Target, a VRR-NUC domain-containing protein: MASGFQNRIKREYEKKGYKVIKLAKTNANGITDLMCLKDGKSIFIESKEANDSLKELQKYRIDELKALGFDAFCLQDGKGRVYG

Starting antibody Fv, with each chain numbered sequentially: VH: QVQLVQSGAEVKKPGSSVKVSCKASGGILGDYLVGWVRQAPGQGLEWVGSVIATYGMINYARKFQGRVTITADKSSNIAYMELTSLRFEDTAVYYCARDLDIETEDGEKELTLTMAVWGQGTTVTVSS VL: QSALTQPPSASGSPGQSVTISCTGTYNDDVDDDKISWYQQHAGKVPKLMIFEVNQRASGVPDRFSGSKSGNTASLTVSGLQAEDEADYYCSSVNIFSLRLVFGGGTKLTVL

Structure prediction before any mutation:
């Protein structure tokens, strides 16, 4: 279950004043796990546990969000920002 | 329990501006999505724009970009919609509405992006 | 821009079921899981009936139900009653851009 690292990211961004929304229940296949809202900006974060890998559809979605002008990236436990 | 009360009807000339207010009681507006929807006589519902004030999120329908400004005053619990360069076709009832308040089983507040609580509407008439 | 197409009218007799469709286009990044349905009686403010495709709002009778197949969402009103006569609007919201669109509305007549 990826929720441990994901929840740490969520708490970190909440401390910074973001509204953090989990996107795991959406129909948008491969979309990032978290959407963070603050100061008129949306940040999209895919979270990966240390032993997991970023999938091609997830890379595509991150690229798509960045092309639309959003900040979007993948954080991996123990490695930091690994894509986007 | 949340109630939205809007400002009164307005009669405006073409080219002028109108600012409609929406005051909440029994709950806060700032953390929720507040939408503005209009309905011209005999017509359907048309989304104008939305705000989540606490987080600075503001979005307008493309049709209204450049003519609409949506704001909220968190301290007074009032949202506003200002529409400028009024035209005859802007004649409509303008509604404010607030998002649904839902908590998930794990206690997290979920954004549904719906309009569950509606104000009574403000009639704006544009005539010369 | 994305559009939601509804039939302009629908009708049924008391006790029957009526289904109202709401069809989106593939041209936009619309999240179908955020489809909602609103009821509006003549001269009244709209009322949220269904959200997230198939979730009933508080106080809405279980004879109102929502579903989706492909790019078409449906509102079904079973056990039709006279008070169900109203205009019905679907809406869709893109959760990423936070932009919303309404369908053109369907006038439901109870015969």
């Amino acid at each position: 279950m990826a929720s441990g690292f994901q929840n740490r990211i969520k708490r970190e961004y909440e401390k910074k004043g973001y509204k953090v929304i989990k996107l795991a229940k959406t129909n948008a296949n491969g979309i990032t796990d978290l959407m963070c809202l603050k100061d008129g900006k949306s940040i999209f974060i895919e979270s990966k546990e240390a032993n997991d890998s970023l999938k091609e559809l997830q890379k595509y979605r991150i690229d798509e969000l960045k092309a639309l002008g959003f900040d979007a990236f993948c954080l991996q436990d123990g490695k930091g920002r690994v894509y986007g | 329990q949340v109630q939205l009360v809007q400002s009164g009807a307005e009669v405006k000339k073409p080219g002028s501006s109108v600012k409609v207010s929406c005051k909440a009681s029994g709950g806060i507006l700032g953390d929720y999505l507040v939408g503005w929807v209009r309905q011209a006589p005999g017509q359907g519902l048309e989304w104008v724009g939305s705000v989540i004030a606490t987080y600075g999120m503001i979005n307008y329908a493309r049709k209204f970009q450049g003519r609409v400004t949506i704001t909220a005053d968190k301290s007074s619990n009032i949202a506003y919609m200002e529409l400028t360069s009024l035209r005859f076709e802007d004649t409509a009832v303008y509604y404010c509405a607030r998002d649904l308040d839902i908590e998930t089983e794990d206690g997290e507040k979920e954004l549904t992006l719906t309009m569950a609580v509606w104000g009574q509407g403000t009639t704006v008439t544009v005539s010369s | 821009q994305s559009a939601l197409t509804q039939p302009p009218s629908a009708s049924g007799s008391p006790g029957q079921s009526v289904t109202i469709s709401c069809t989106g286009t593939y041209n936009d990044d619309v999240d179908d899981d955020k489809i909602s349905w609103y009821q509006q009686h003549a001269g009244k403010v709209p009322k949220l009936m269904i959200f997230e495709v198939n979730q009933r709002a508080s106080g809405v009778p279980d004879r109102f139900s929502g579903s989706k197949s492909g790019n078409t969402a449906s509102l079904t009103v079973s056990g039709l009653q006279a008070e169900d006569e109203a205009d019905y609007y679907c809406s869709s919201v893109n959760i990423f851009s936070l932009r919303l669109v309404f369908g053109g509305g369907t006038k439901l007549t109870v015969l």

All structures here are predictions, and every binding outcome is computed from them rather than measured.

## Round 1

The substitutions are VH Tyr55Phe + VH Glu108Lys + VL Asp33Leu. VH Tyr55, in CDR-H2, rests against target Tyr18, Lys19 and Leu37 and makes backbone hydrogen bonds with Asp39 and Gly40. VH Glu108 only grazes target Lys10, and VL Asp33 brushes the target's Lys25–Asn27 loop.

The predicted consequence is greatly weakened binding. No reliable pose emerges, so blame is hard to assign, though a lysine facing target Lys10 could be repelled.

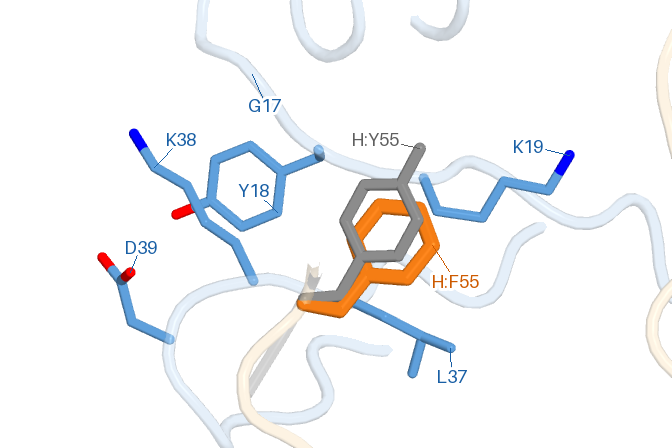
VH Tyr55Phe overlaid on the earlier pose near target Tyr18, Lys19 and Leu37, with the old side chain gray, the new one orange and target residues blue. Each close-up shows one of several predicted models, with close polar atoms joined by dashes; only those that persist from model to model count as bonds in the text.

## Round 2

VH Gly56Lys adds a side chain to a CDR-H2 residue whose backbone hydrogen-bonds to that of target Gly40.

This binder is predicted to roughly match the current lead, which stays. The lysine lies against target Asp39 without a salt bridge, the backbone bond drops out, and VL Ile95 picks up target Ile31. Gains and losses may simply cancel.

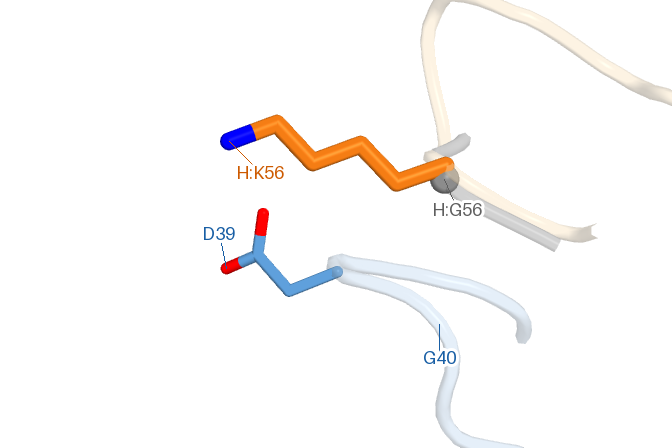
VH Gly56Lys beside target Asp39 and Gly40.

## Round 3

Next comes VH Glu108Asp + VL Asp33Leu + VL Phe96Val. The two acids touch the target only lightly, while VL Phe96, in CDR-L3, sits against target Ile31 and Phe44.

The variant is predicted to bind more strongly and becomes the current lead. VH Asp108 meets target Lys10 and forms salt bridges with it and Arg11, so the shorter acid seems well placed for this basic helix. VL Val96 contacts target Leu65 and Phe70, keeping a nonpolar group on a nonpolar surface, while VL Leu33 finds no lasting partner. Their separate contributions are unknown.

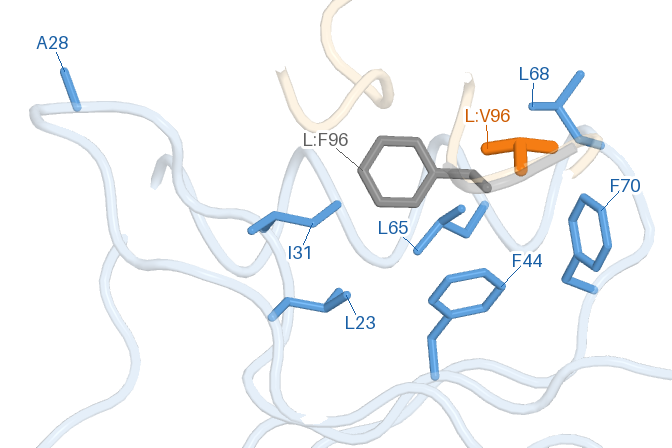
VL Phe96Val among target Ile31, Phe44, Leu65 and Phe70.

## Round 4

VH Met57Pro replaces a flexible CDR-H2 side chain lying across target Leu37, Gly40 and Lys41.

After this substitution, predicted affinity is far lower, and the complex cannot be modelled with confidence. Proline lacks methionine's reach and restricts the backbone, which could also disturb the hydrogen bonds of nearby VH Tyr55.

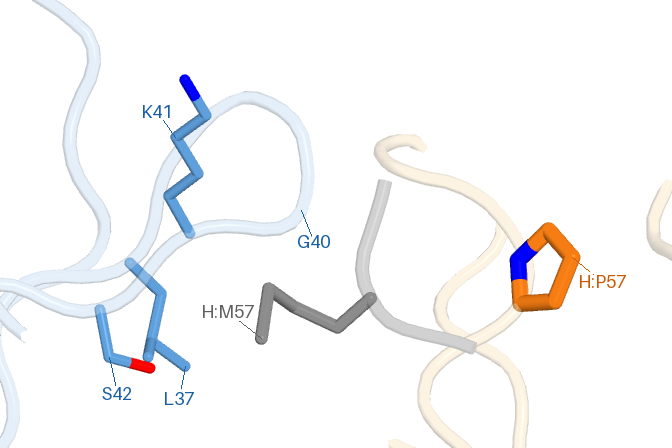
VH Met57Pro overlaid on the earlier pose near target Leu37, Gly40 and Lys41.

## Round 5

This round combines VH Tyr55Met + Gly56Thr + Leu113Arg. Tyr55 holds its place against target Tyr18, Lys19 and Leu37, Gly56 now only skims target Asp39 and Gly40, and Leu113 in CDR-H3 has no steady contact.

The computed result is much weaker binding, with no dependable pose. Losing the aromatic ring is a plausible cause, but the branched threonine or the new charge could also unsettle the loops.

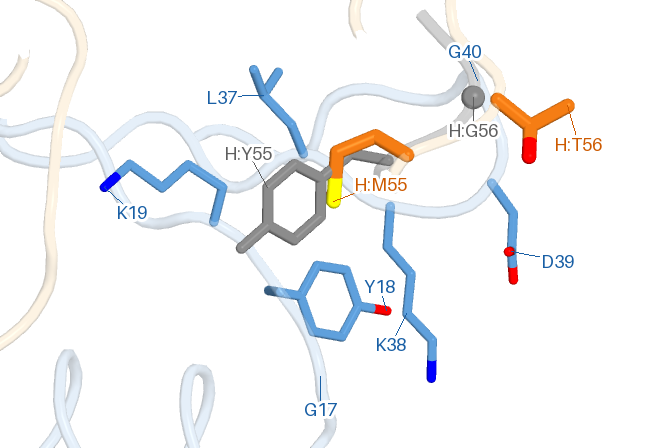
VH Tyr55Met + Gly56Thr overlaid on the earlier pose near target Tyr18, Lys19, Leu37, Asp39 and Gly40.

## Round 6

The substitutions are VH Ile52Val + Glu105Ile + Leu111Val. Ile52 just reaches target Leu37, Glu105 has no regular partner, and Leu111 in CDR-H3 leans on target Lys19.

This binder is predicted to fall far short of the current lead, and its placement is uncertain. Both valines shorten side chains facing the target's strands and may leave gaps, though neither is tested alone.

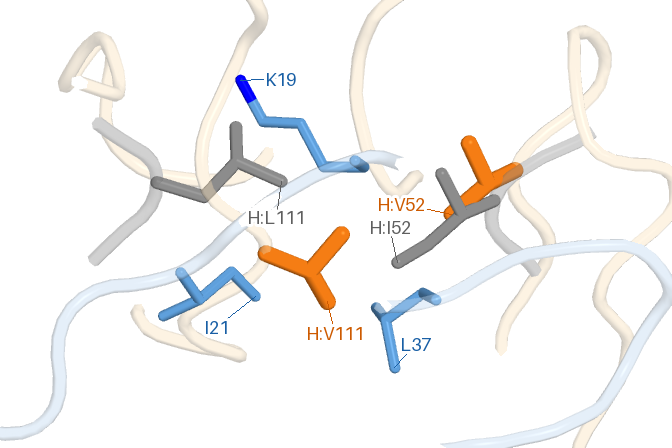
VH Leu111Val + Ile52Val overlaid on the earlier pose near target Lys19, Ile21 and Leu37.

## Round 7

VH Tyr55His + VL Asp29Glu + VL Val30Glu alters the CDR-H2 tyrosine beside target Tyr18, Lys19 and Leu37, along with CDR-L1. VL Asp29 hydrogen-bonds through its backbone to target Arg61 but sits near the like-charged Glu64. VL Val30 touches target Glu64 and Leu65.

The variant is expected to bind far less strongly, and no convincing complex forms in the model. More negative charge beside target Glu64 is probably unfavorable, and histidine is smaller and more polar than the tyrosine it replaces.

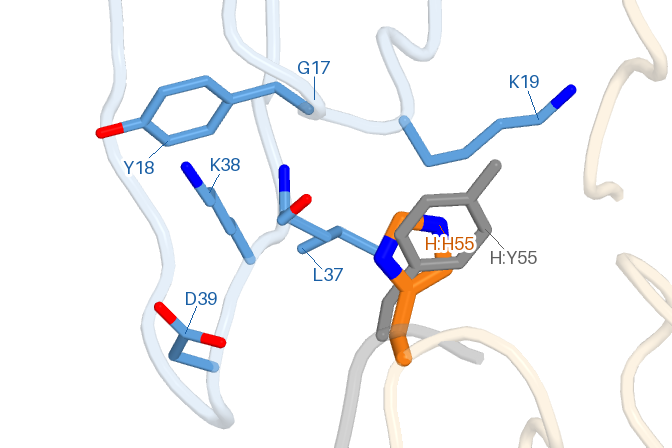
VH Tyr55His overlaid on the earlier pose near target Tyr18, Lys19 and Leu37.

## Round 8

Here the set is VH Met57Thr + VH Glu110Tyr + VL Ile95Met. VH Met57 covers target Leu37, Gly40 and Lys41, VH Glu110 grazes target Lys22, and VL Ile95 contacts target Leu23 and Ile31.

With these changes, modelled affinity is much lower and the pose is unreliable. Threonine, like proline, is shorter than methionine, which fits a need for reach at VH 57, but the other substitutions may contribute.

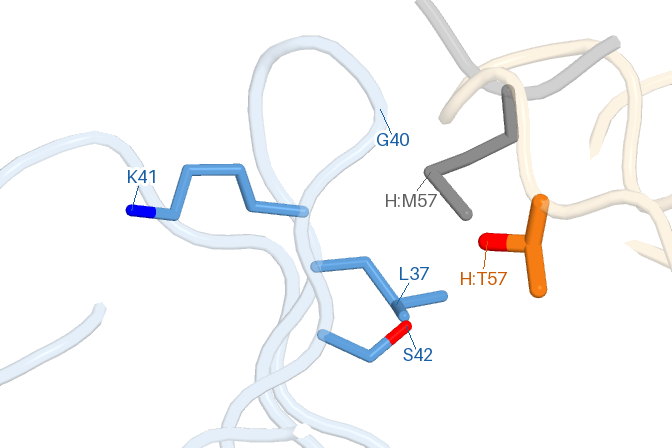
VH Met57Thr near target Leu37, Gly40 and Lys41.

## Round 9

This round tries VH Leu111Val + VL Asp29Phe + VL Leu98Lys. VH Leu111 rests on target Lys19, VL Asp29 lies by target Arg61 and Glu64, and VL Leu98 in CDR-L3 presses against target Leu37.

The predicted effect is sharply weakened binding, without a trustworthy pose. Lysine brings a charge to a nonpolar contact, which is likely costly. VH Leu111Val has now appeared in two losing combinations, making it suspect but unproven.

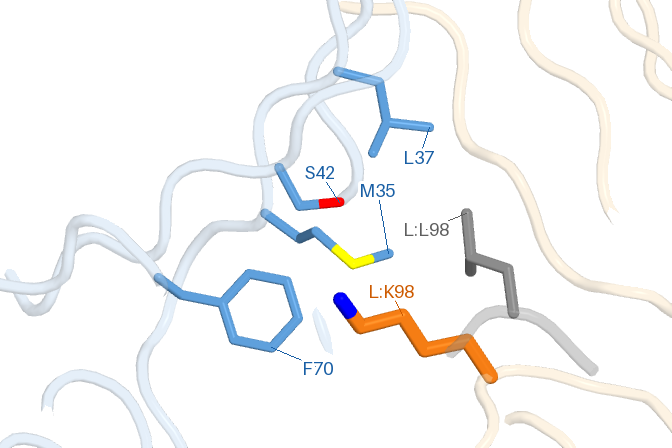
VL Leu98Lys overlaid on the earlier pose near target Met35, Leu37 and Phe70.

## Round 10

VH Tyr55Phe is tested alone, removing just the hydroxyl from the ring that lies against target Tyr18, Lys19 and Leu37.

The binder is predicted to underperform the current lead by a wide margin, with no settled pose. The contacts do not explain this, since the tyrosine's hydrogen bonds to target Asp39 and Gly40 use its backbone. Still, the hydroxyl appears to matter, and this substitution could by itself account for round 1.

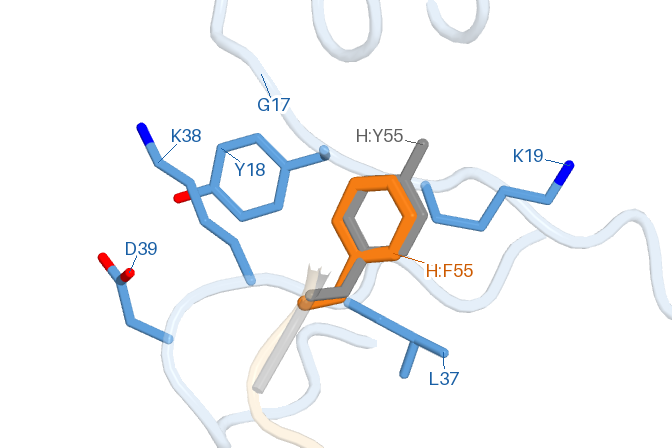
VH Tyr55Phe near target Tyr18, Lys19, Leu37 and Asp39.

## Round 11

VH Glu110Asn swaps a CDR-H3 acid, in only glancing contact with target Lys22, for a shorter, neutral amide.

The variant is predicted to bind more strongly and takes over as the current lead. VH Asn110 nestles against target Ile21 and Lys22 and hydrogen-bonds to the Lys22 backbone. An amide can donate a hydrogen bond as well as accept one, which probably suits this strand better than a carboxylate does.

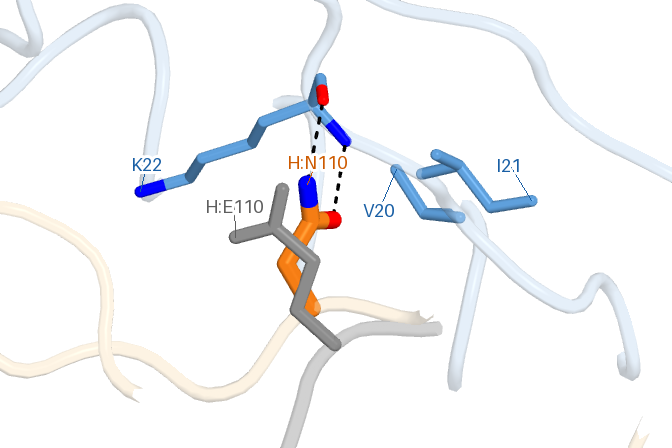
VH Glu110Asn beside target Val20, Ile21 and Lys22.

## Round 12

The substitutions are VL Asp29Ser + Asp32Tyr + Ile95Val. Asp29 has its backbone bond to target Arg61, Asp32 hydrogen-bonds to target Asn29, and Ile95 touches target Leu23.

After these changes, predicted affinity is higher, and all three are carried forward. VL Ser29 and Tyr32 both hydrogen-bond to target Glu64, and the tyrosine ring settles against target Ala28, Ile31 and Leu65. VL Val95 keeps the Leu23 contact, while the backbones of VL Asp31 and Leu33 gain bonds to target Asn27. Trading acids for hydroxyl donors near Glu64 plausibly helps, though this round does not separate the effects.

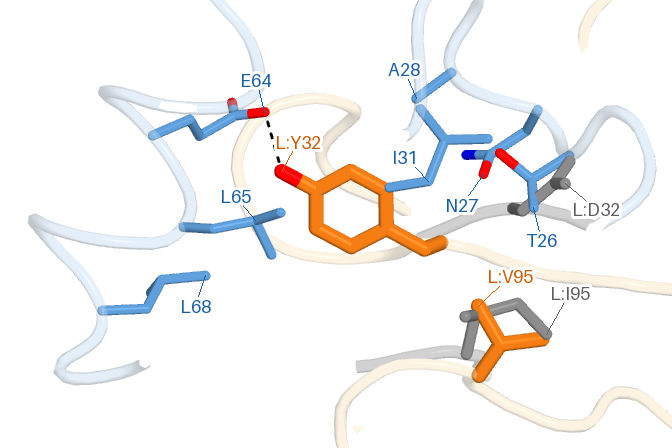
VL Asp32Tyr + Ile95Val with target Asn27, Ala28, Ile31, Glu64 and Leu65.

## Round 13

VL Tyr32Lys puts a positive charge in place of the residue that contacts target Ala28, Ile31 and Leu65 and hydrogen-bonds to Glu64.

The modelled consequence is weakened binding, so tyrosine stays. Lysine forms a salt bridge with target Glu64 and still touches Ile31, but loses Ala28 and Leu65, and VL Leu33 lets go of target Asn27. The ring's packing, and perhaps its support of the loop, seems worth more than the charge pair.

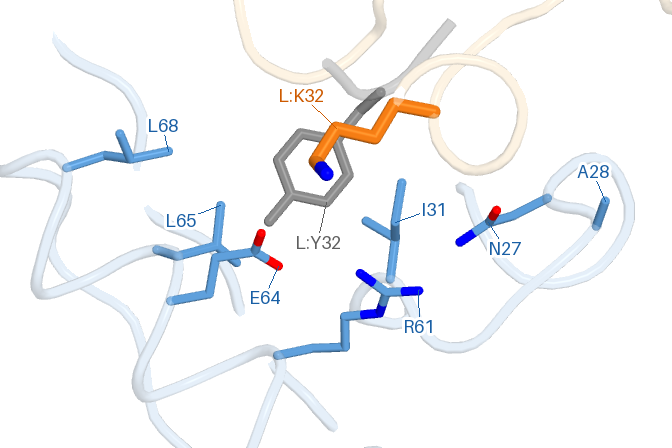
VL Tyr32Lys near target Asn27, Ala28, Ile31, Glu64 and Leu65.

## Round 14

This set is VH Glu105Gly + VL Leu33Thr + VL Val95Tyr. VH Glu105 now hydrogen-bonds to the backbone of target Met1, VL Leu33 holds target Asn27 through packing and backbone bonds, and VL Val95 touches target Leu23.

The binder is predicted to trail the current lead badly, and no clear pose is found. Tyrosine may be too bulky beside target Leu23, while glycine gives up a hydrogen bond and could loosen CDR-H3. The cause cannot be singled out.

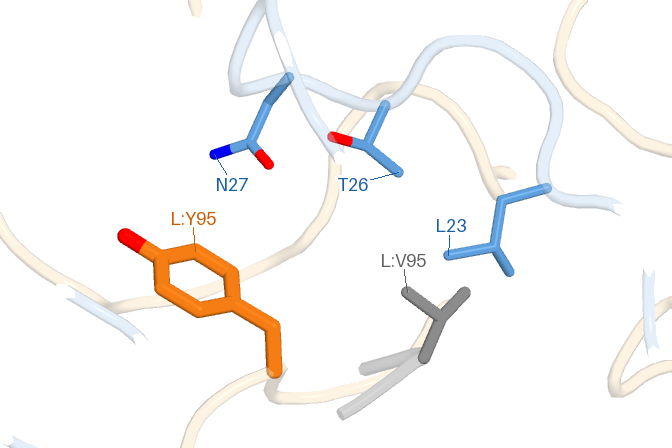
VL Val95Tyr overlaid on the earlier pose near target Leu23, Thr26 and Asn27.

## Round 15

VH Asn110Glu restores the original acid where asparagine touches target Lys22 and hydrogen-bonds to its backbone.

The variant is predicted to bind less strongly, so asparagine stays. Glutamate still touches target Lys22 but loses the hydrogen bond. Other VH contacts go too: Glu105 with target Met1, Asp106 with target Asn7, and Leu111 with target Ile21. This agrees with round 11 and suggests that the amide helps position the whole loop.

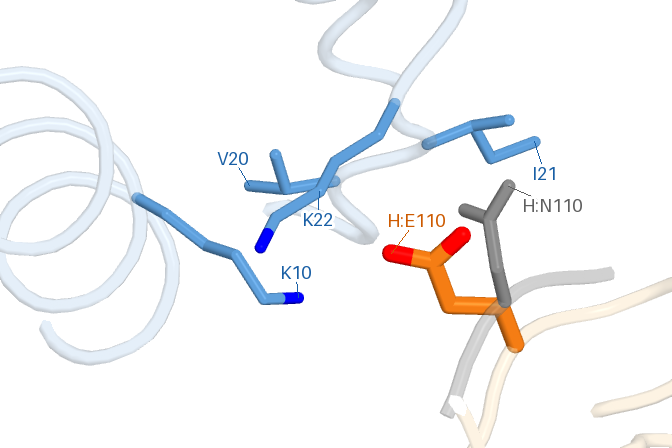
VH Asn110Glu near target Lys10, Ile21 and Lys22.

## What the predictions favor

The best design, from round 12, has this sequence: VH: QVQLVQSGAEVKKPGSSVKVSCKASGGILGDYLVGWVRQAPGQGLEWVGSVIATYGMINYARKFQGRVTITADKSSNIAYMELTSLRFEDTAVYYCARDLDIETEDGDKNLTLTMAVWGQGTTVTVSS VL: QSALTQPPSASGSPGQSVTISCTGTYNDSVDYLKISWYQQHAGKVPKLMIFEVNQRASGVPDRFSGSKSGNTASLTVSGLQAEDEADYYCSSVNVVSLRLVFGGGTKLTVL

It carries VH Glu108Asp + Glu110Asn and VL Asp29Ser + Asp32Tyr + Asp33Leu + Ile95Val + Phe96Val. Its interface is modelled confidently, and its predicted binding is far stronger than the starting design's.

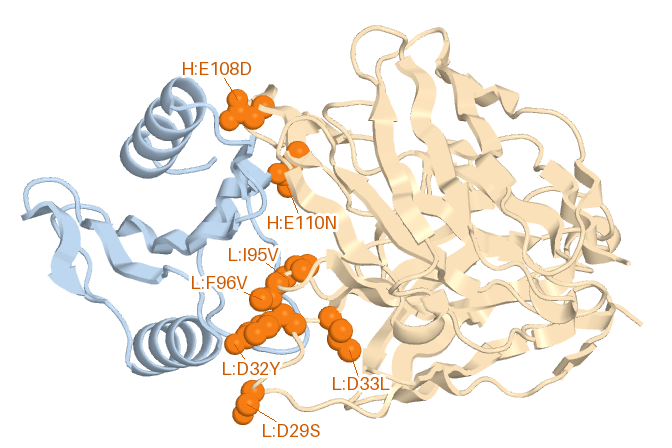
The final complex, with the target pale blue, the binder pale orange and side chains changed from the start as orange spheres.

Around target Leu37, the predictions favor tyrosine at VH 55 and the long, nonpolar methionine at VH 57. In CDR-H3, they favor aspartates at VH 106 and 108 facing the target's basic Lys10, Arg11 and Lys22 patch, asparagine at VH 110 for the Lys22 backbone and, more tentatively, leucine at VH 111.

On VL, they favor hydroxyl donors at 29 and 32 for target Glu64, with an aromatic ring at 32 and a CDR-L1 backbone that can reach target Asn27. Compact nonpolar residues at VL 95 and 96 suit target Leu23, Phe44, Leu65 and Phe70.

The clearest things to avoid are phenylalanine at VH 55, proline at VH 57, glutamate at VH 110 and lysine at VL 32. Extra acid near target Glu64, bulk at VL 95 and charge at VL 98 also look unfavorable, though that evidence comes only from combined substitutions.